Reading the interface of a minibinder and a bacterial hydrolase

The surface this binder covers is a stretch of nonpolar helices and loops, with charged side chains along its edges, on an AB hydrolase-1 domain-containing protein from Gammaproteobacteria. The binder has 75 residues and meets it mainly through its first and third helices. All structures and changes in binding described here are predictions, not measurements.

Target sequence: MSDHVILLHGLWMRGFALAMLHRRLAEAGFQVDRFDYLSVAATQQRILDKLQARMLALGADGEPVHLVGHSLGGLLALRACVGAELPSGRVVCLGSPLKGSAAARNFSAWGRGGEVLLGHNRELLEQGFERWTGAREVGVIAGCTPLGLGAVLGHLDGQHDGTVAVEETRLAGLTAHCVVEANHTGLLFSADVARRAGLFLRDGHFPVE

Starting binder: NEVDPDLMDELAELMKELGEADDRDDNDEEVAVVEEIIEVLRKLIRTTSNRAFRLMFIMALEDMEEELEENRARQ

Modelled complex:
């Protein structure tokens, strides 16, 4: 038995960044697919339609289809799972600003350049969700190493991964939340993150501190 | 404002064209538009003094260069 996992990258993401996470989850026994999408140029509806179609195709025989999304990818994963009849599965979000991103709001406030670079998903990045009400269990892994674009993109309160504050990754209705020593991009390269994600996808739990 | 507004307008229009090509699954047009985006991003990197925007343009350039390689492999 091998559950399917779809990986979603974030804004302006390099494909190499997902390659390590892909390999580690495959080694943990998952059938892993990377979902390429245009994070700025494509409409959100186009992205969601393609993702839902991929989930339906992979889960056609009733096998679970899990999602692991980094940053914007976690937000899109959750939005795709609302209100549609989809295969069963869990979601892991890596450093995703599920409550909305102060960095995104600050970047957008700098003018047209910010709006253009955030693209069609700007509203989702700025606002996030009020709460999670979907059927899928959702686990969140947040980073707490404060190295990244945060100092350049504006104020981040409390612990953060350099781009997203830990508090921005918390949302009512989540199944589990943990914090690890990684910066925003480093979440994708961490063996500990890959291991924790795999455990949550299988069991619905993260290891106790 | 530390970003050339004419280059930003050009980038915005090219992003719109890329989205339209993607909607049509038109790989040949995607290649052509991505090539133009790369040239505009290079100009933005050379002419932008604001460090946050320069870093974002560099990230965008790397992403578009990878997109170009993948799209060419599909032609």
């Amino acid at each position: 038995m091998s559950d399917h996992v779809i990986l979603l990258h974030g804004l302006w993401m390099r494909g190499f960044a997902l390659a390590m996470l892909h390999r580690r989850l495959a080694e943990a026994g998952f059938q892993v697919d990377r979902f390429d999408y245009l994070s700025v140029a494509a409409t959100q509806q186009r992205i969601l339609d393609k993702l839902q179609a991929r989930m339906l195709a992979l889960g056609a025989d009733g096998e679970p289809v899990h999602l692991v999304g980094h940053s914007l990818g976690g937000l899109l994963a959750l939005r795709a799972c609302v209100g549609a009849e989809l295969p069963s599965g869990r979601v892991v979000c890596l450093g995703s600003p599920l409550k909305g991103s102060a960095a995104a709001r600050n970047f957008s406030a700098w003018g047209r350049g910010g709006e253009v670079l955030l693209g069609h998903n700007r509203e989702l990045l700025e606002q996030g969700f009020e709460r999670w009400t979907g059927a899928r269990e959702v686990g969140v892994i947040a980073g707490c190493t404060p190295l990244g674009l945060g100092a350049v993109l504006g104020h981040l309160d409390g612990q953060h991964d350099g781009t997203v504050a830990v508090e921005e990754t918390r949302l009512a209705g989540l199944t589990a939340h943990c914090v690890v020593e990684a910066n925003h991009t480093g979440l994708l390269f961490s063996a500990d993150v890959a291991r924790r994600a795999g455990l949550f996808l299988r069991d619905g739990h993260f290891p106790v501190e | 404002n530390e970003v050339d507004p004419d280059l930003m307008d050009e980038l915005a229009e090219l992003m719109k064209e890329l989205g339209e090509a993607d909607d049509r699954d038109d790989n040949d047009e995607e290649v052509a538009v991505v090539e133009e985006i790369i040239e505009v991003l290079r100009k933005l990197i050379r002419t932008t003094s604001n460090r946050a925007f320069r870093l974002m343009f560099i990230m965008a350039l790397e992403d578009m260069e990878e997109e170009l390689e993948e799209n060419r492999a599909r032609q």

Each mutant carries one or two substitutions in the binder and is compared with the parent, the best design so far.

L11M changes a leucine in the binder's first helix that rests against target V116. Would you keep this mutant or drop it? Drop it; predicted binding suffers. Methionine only grazes V116, so its slimmer, more flexible side chain probably fills the spot less well than branched leucine.

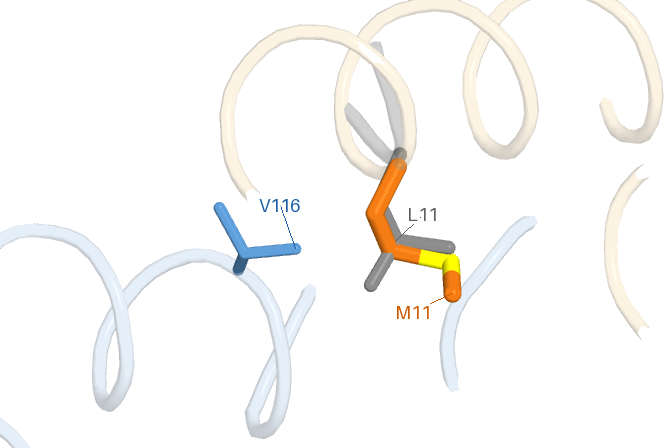
L11M beside target V116, with the old side chain gray, the new one orange and target residues blue. Only one of the repeated predictions is pictured each time, with dashes for its possible hydrogen bonds; the text counts only contacts that most of the models share.

D22E comes with A60V. Binder D22 lies against target L38, forms salt bridges with R46 and K50, and hydrogen bonds to R46 through its backbone. A60, in the third helix, touches target W12. Can the pair be regarded as beneficial? No, it is predicted to be highly detrimental. E22 keeps the aspartate's interactions and V60 still meets W12, but binder M15 loses W12 and F53 loses target G114 and L117. The bulkier valine may push the surfaces apart, though the two effects cannot be separated.

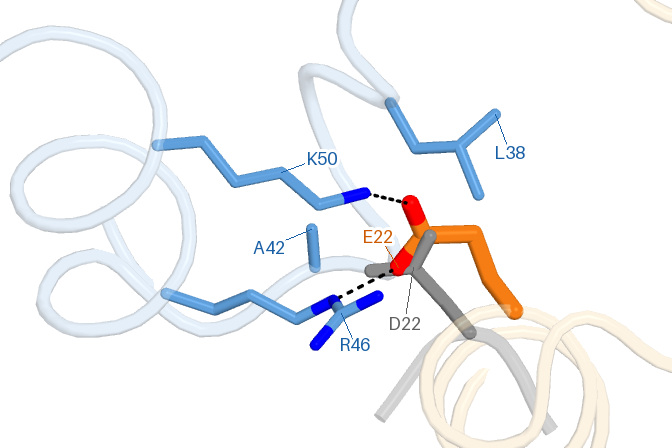
D22E with target L38, R46 and K50.

E62Q removes the charge from a third-helix glutamate lying against target R14. Claim: mutant and parent bind about equally. True or false? True, in the prediction. Q62 has no steady contact, while binder D63 gains a salt bridge to R14 and E67 settles against it. These neighbors may make up for the loss. The parent stays.

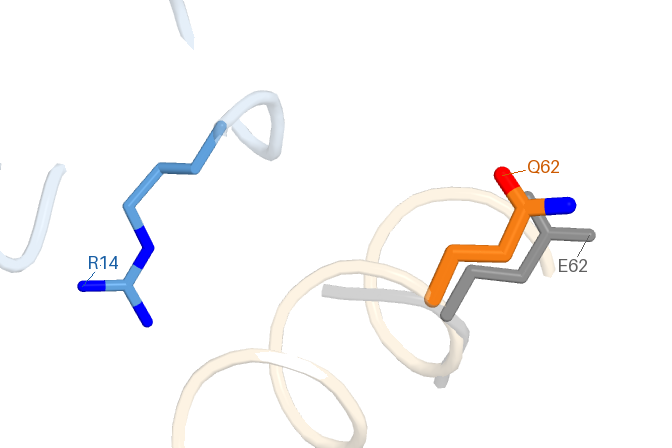
E62Q near target R14.

L18M replaces a first-helix leucine that sits on target L38 and A41. Does it hurt? Yes, predicted binding falls sharply. Methionine reaches the same residues, and elsewhere binder D63 pairs with target R14 while E66 loses its packing on G15. The contacts do not explain so large a drop; leucine's shape may simply fit better.

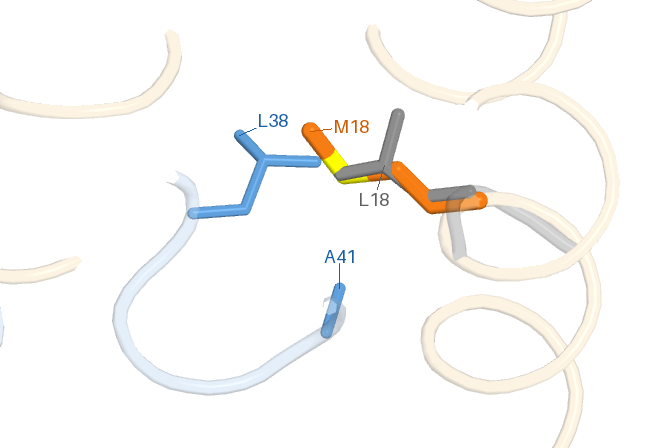
L18M with target L38 and A41.

E70R reverses the charge of a third-helix glutamate close to target D36, which is also negative. Does it help or hurt? It helps predicted binding. Arginine lies against D36 and forms a salt bridge, so the likely gain is repulsion turned into attraction. This mutant becomes the parent.

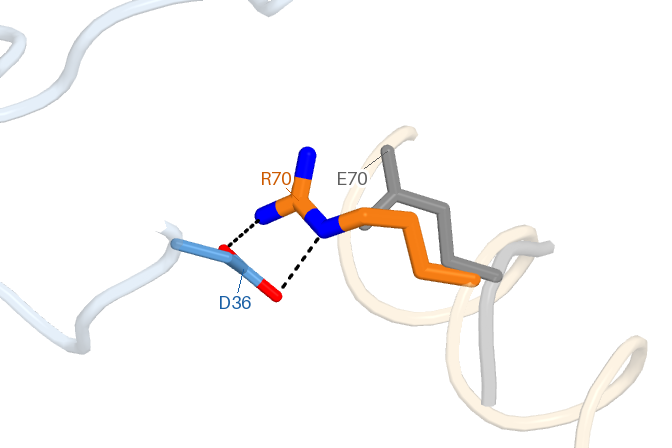
E70R with target D36.

L18I is paired with M56G. Binder L18 rests on target L38 and A41, and M56 reaches F107, L117 and L149 from the third helix. Keep or drop? Drop it; predicted binding suffers badly. The mutant cannot be placed on the target with confidence, so there are no new contacts to read. Glycine removes a nonpolar side chain and tends to destabilize helices, and isoleucine branches closer to the backbone than leucine. Either could be responsible.

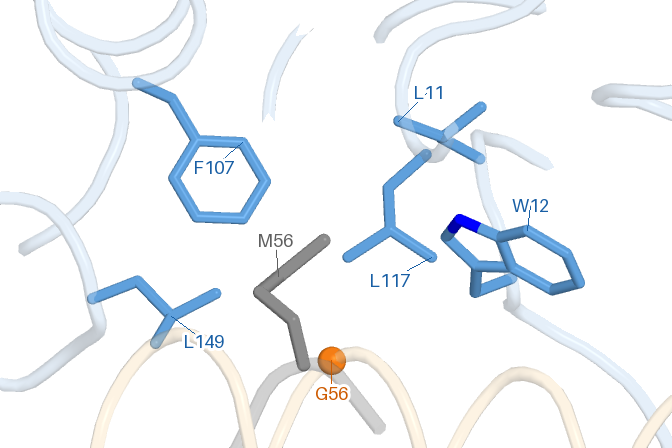
M56G and the target residues around it, including F107, L117 and L149.

M8L and F57L put leucine in both contacting helices. Binder M8 touches target G113 and V116, and F57 touches L117. Is the pair beneficial? No, it is inconsequential for predicted binding, and the parent stays. L8 keeps only G113, while L57 still meets L117. Binder F53 loses target W110, and M56 loses L117 and L149. The contacts do not show why these losses are tolerated, though both new side chains remain nonpolar.

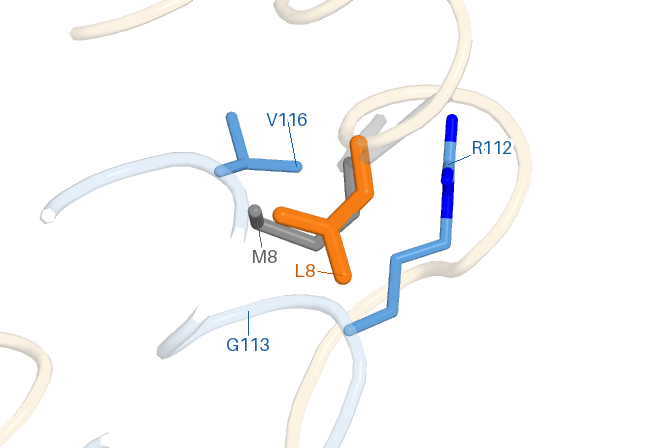
M8L near target R112, G113 and V116.

A52R and M64N both alter the third helix, where A52 nestles against target W110 and V152, and M64 against W12. Claim: this mutant binds about as well as the parent. True or false? False; it is predicted to bind far worse. R52 keeps the alanine's partners, but N64 has no steady contact. Binder M15 and A60 also lose W12, although M56 gains it. A charge in a nonpolar patch and thinner cover on W12 are both plausible costs.

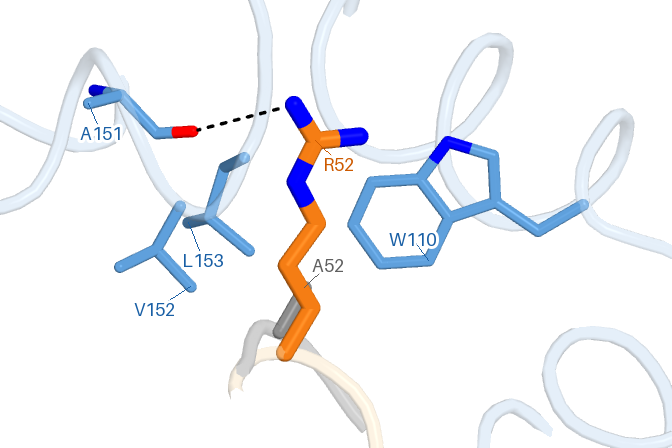
A52R with target W110, V152 and L153.

A12K and A52L enlarge two binder alanines, the first touching target V116 and the second W110 and V152. Do they hurt? Yes, they weaken predicted binding. K12 stays on V116, and L52 meets F107, W110, L149 and L153, but binder M56 loses L149 and M64 loses W12. Leucine may displace its neighbors, or lysine may suit the nonpolar V116 poorly. A wider reach need not mean a better fit.

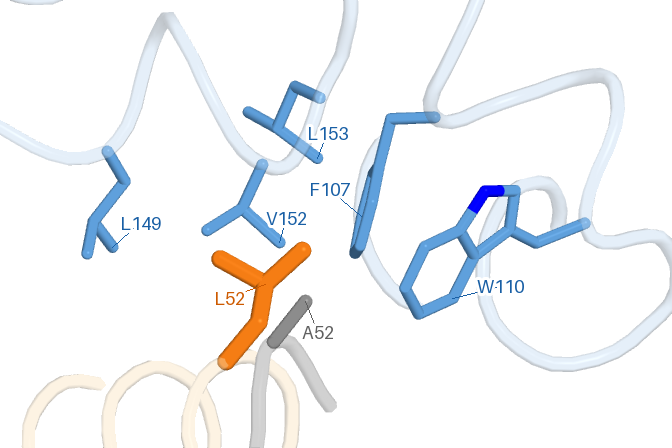
A52L among target F107, W110, L149, V152 and L153.

D63N neutralizes a third-helix aspartate lying against target W12. Help or hurt? Neither, by the prediction, so the parent stays. Asparagine keeps W12, touches R14 and hydrogen bonds to the backbone of target M13, while binder E67 loses target L38. The similarly shaped amide seems an adequate stand-in for the acid.

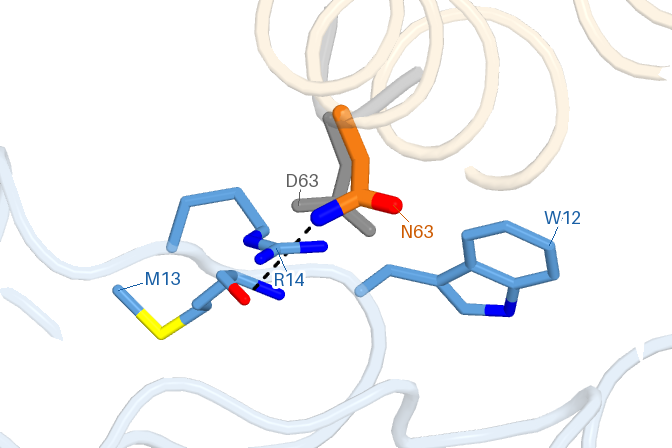
D63N with target W12, M13 and R14.

A60I enlarges the third-helix alanine that touches target W12. Would you keep it? No; predicted binding suffers greatly. Isoleucine reaches L117 as well as W12, but binder M56 loses L117, M64 loses W12 and E67 loses L38. The position probably has little spare room, which would also fit the earlier mutant containing A60V.

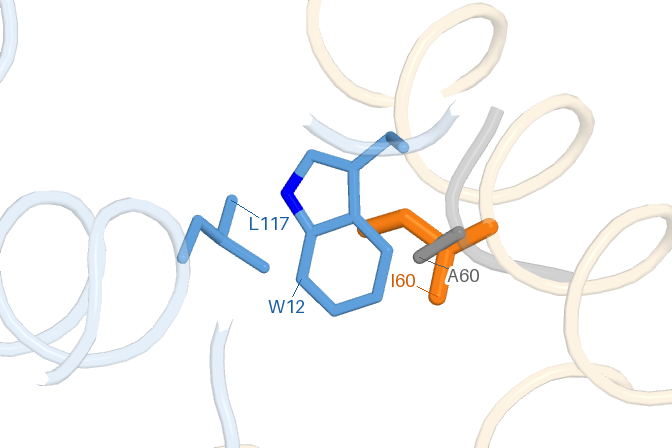
A60I with target W12 and L117.

A52G comes with E67F. Binder A52 touches target W110 and V152, and E67, farther along the same helix, rests on L38. Can these be regarded as beneficial? No, they are predicted to be detrimental. G52 leaves both partners and merely brushes L153, while F67 stays on L38. Losing the alanine's methyl group may cost packing and helix stability, but the phenylalanine could also contribute.

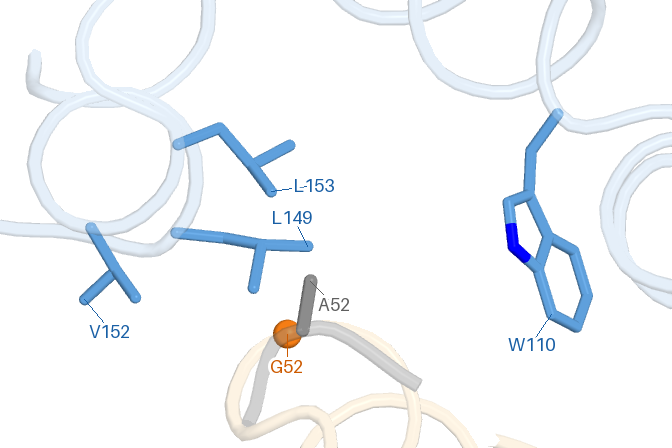
A52G near target W110, L149, V152 and L153.

R51P replaces an arginine at the start of the third helix that only grazes target V152. Claim: mutant and parent bind about equally. True or false? True; predicted binding holds level, and the parent stays. Proline rests against V152. It disrupts the middle of a helix but is often accommodated in the first turn, which probably explains the tolerance.

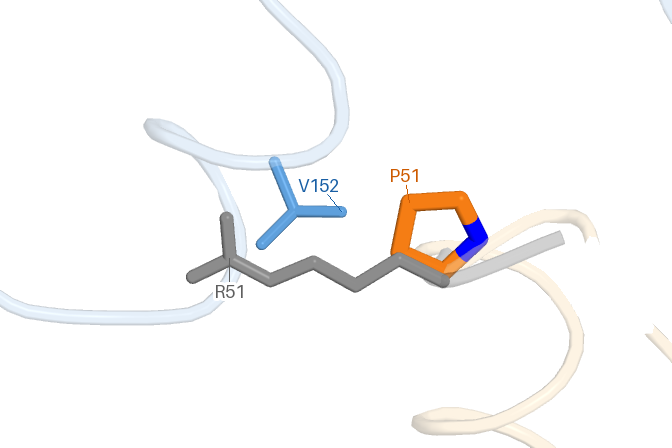
R51P beside target V152.

D9W and D22S remove acids from the first helix. In this parent, D9 forms a salt bridge with target R112, while D22 forms one with R46 and packs against R46 and L38. Do they hurt? Yes, predicted binding is much weaker. W9 lies against R112 without a charge to offer, S22 keeps only the backbone hydrogen bond to R46, and binder M64 loses W12. The lost charge pairing is the likely cause, in unknown shares between the positions.

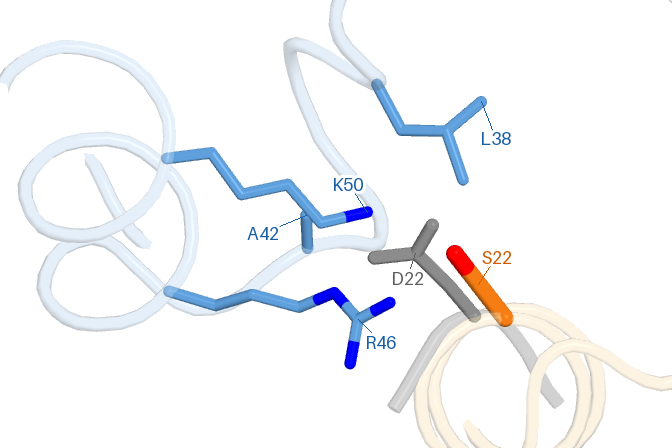
D22S with target L38, R46 and K50.

R70D puts an acid in place of the binder arginine that pairs with target D36. Does it help or hurt? It hurts predicted binding. Aspartate loses D36 and only skims R14, while binder M56 loses L149 and M64 loses W12. With both glutamate and aspartate behind arginine, this position appears to favor positive charge.

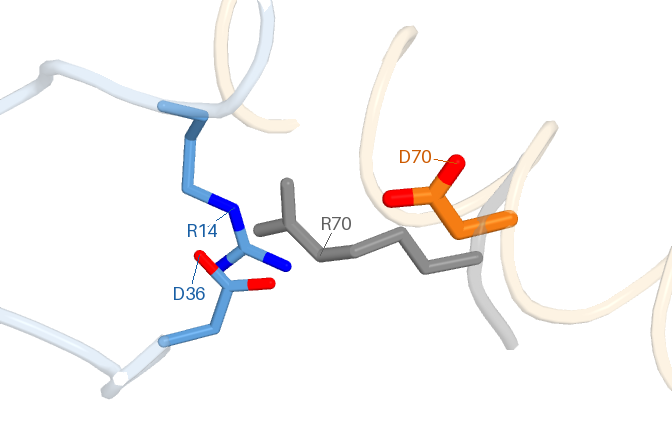
R70D near target R14 and D36.

M15L is combined with E67Q. Binder M15, in the first helix, touches target W12 and V40, and E67 rests on L38. Keep or drop? Keep it; predicted binding improves, and this mutant becomes the parent. L15 retains V40 but not W12, and binder L11 loses V116. Q67 stays on L38 and adds a hydrogen bond to R14. That bond may help, as may leucine's lower flexibility, but neither substitution is tested alone.

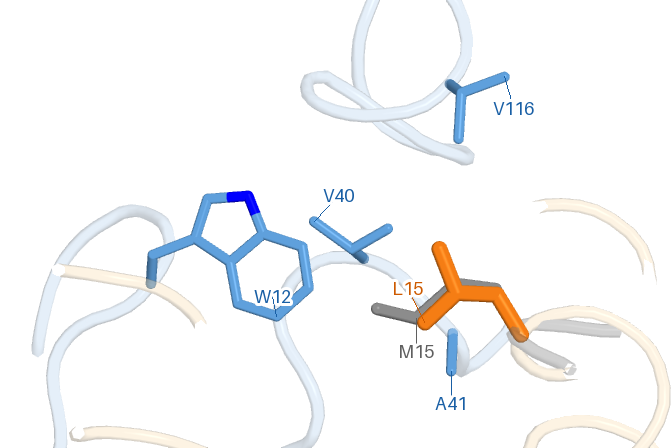
M15L near target W12, V40, A41 and V116.

D23E lengthens an acid at the end of the first helix that has only slight contact with target R46. Is it beneficial? No, it is predicted to be inconsequential, and the parent stays. Glutamate lies against R46 without forming a salt bridge, which apparently adds little at this edge.

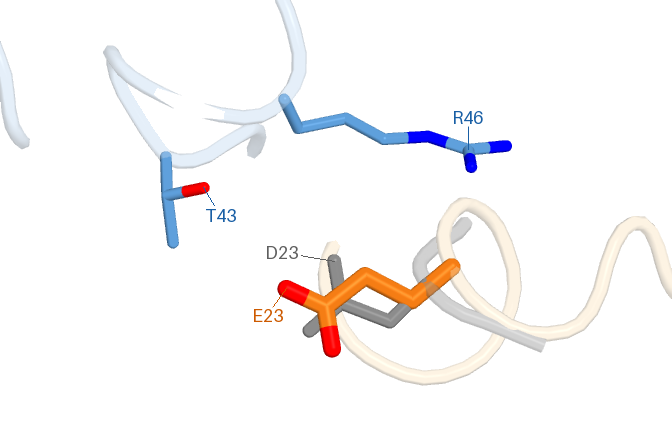
D23E near target T43 and R46.

A60I is now made in the parent carrying L15 and Q67, where A60 still touches target W12. Claim: the two bind about equally. True or false? False; the mutant is predicted to bind far worse. I60 again reaches W12 and L117, and binder M56 again loses L117. F53 loses target G114, and the salt bridge to R14 passes from binder D63 to E62. The same result in two parents supports crowding as the cause.

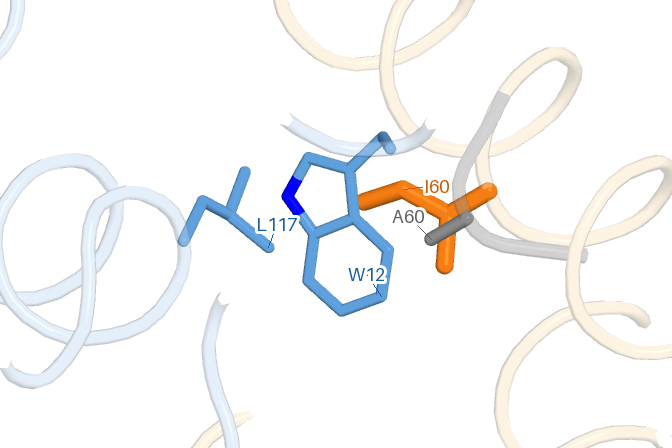
A60I in the newer parent, with target W12 and L117.

The best design carries M15L, E67Q and E70R. It has a confidently modelled interface and is predicted to bind far better than the start.

Final binder: NEVDPDLMDELAELLKELGEADDRDDNDEEVAVVEEIIEVLRKLIRTTSNRAFRLMFIMALEDMEEQLERNRARQ

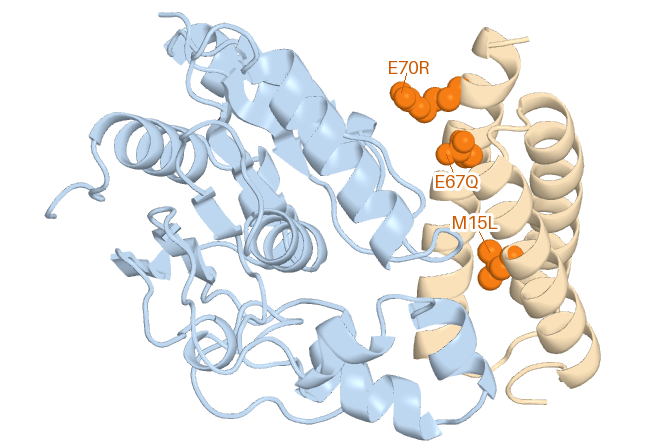
The final complex, with the target pale blue, the binder pale orange and side chains that differ from the start as orange spheres.

The predictions favor a closely fitted nonpolar center. Binder F53 and M56 cover target F107 and L117, while M59, A60 and M64 gather around W12. Alanine is preferred at position 60, and no mutant replacing A52 matches its parent, although each carries a second substitution. In the first helix, leucine is favored over methionine at 11 and especially at 18, and the best design also has it at 15, against target V40.

Around the edge, the predictions favor complementary polar groups: arginine at binder position 70 for target D36, acids retained at 9 and 22 for R112 and R46, and glutamine at 67, in company with L15, for R14. Positions 8, 23, 51, 57, 62 and 63 tolerate the substitutions tried without a predicted gain. The things to avoid are bulky branched side chains at 60, an acid at 70 and, less certainly, glycine at 52 or 56 or a short polar residue at 64.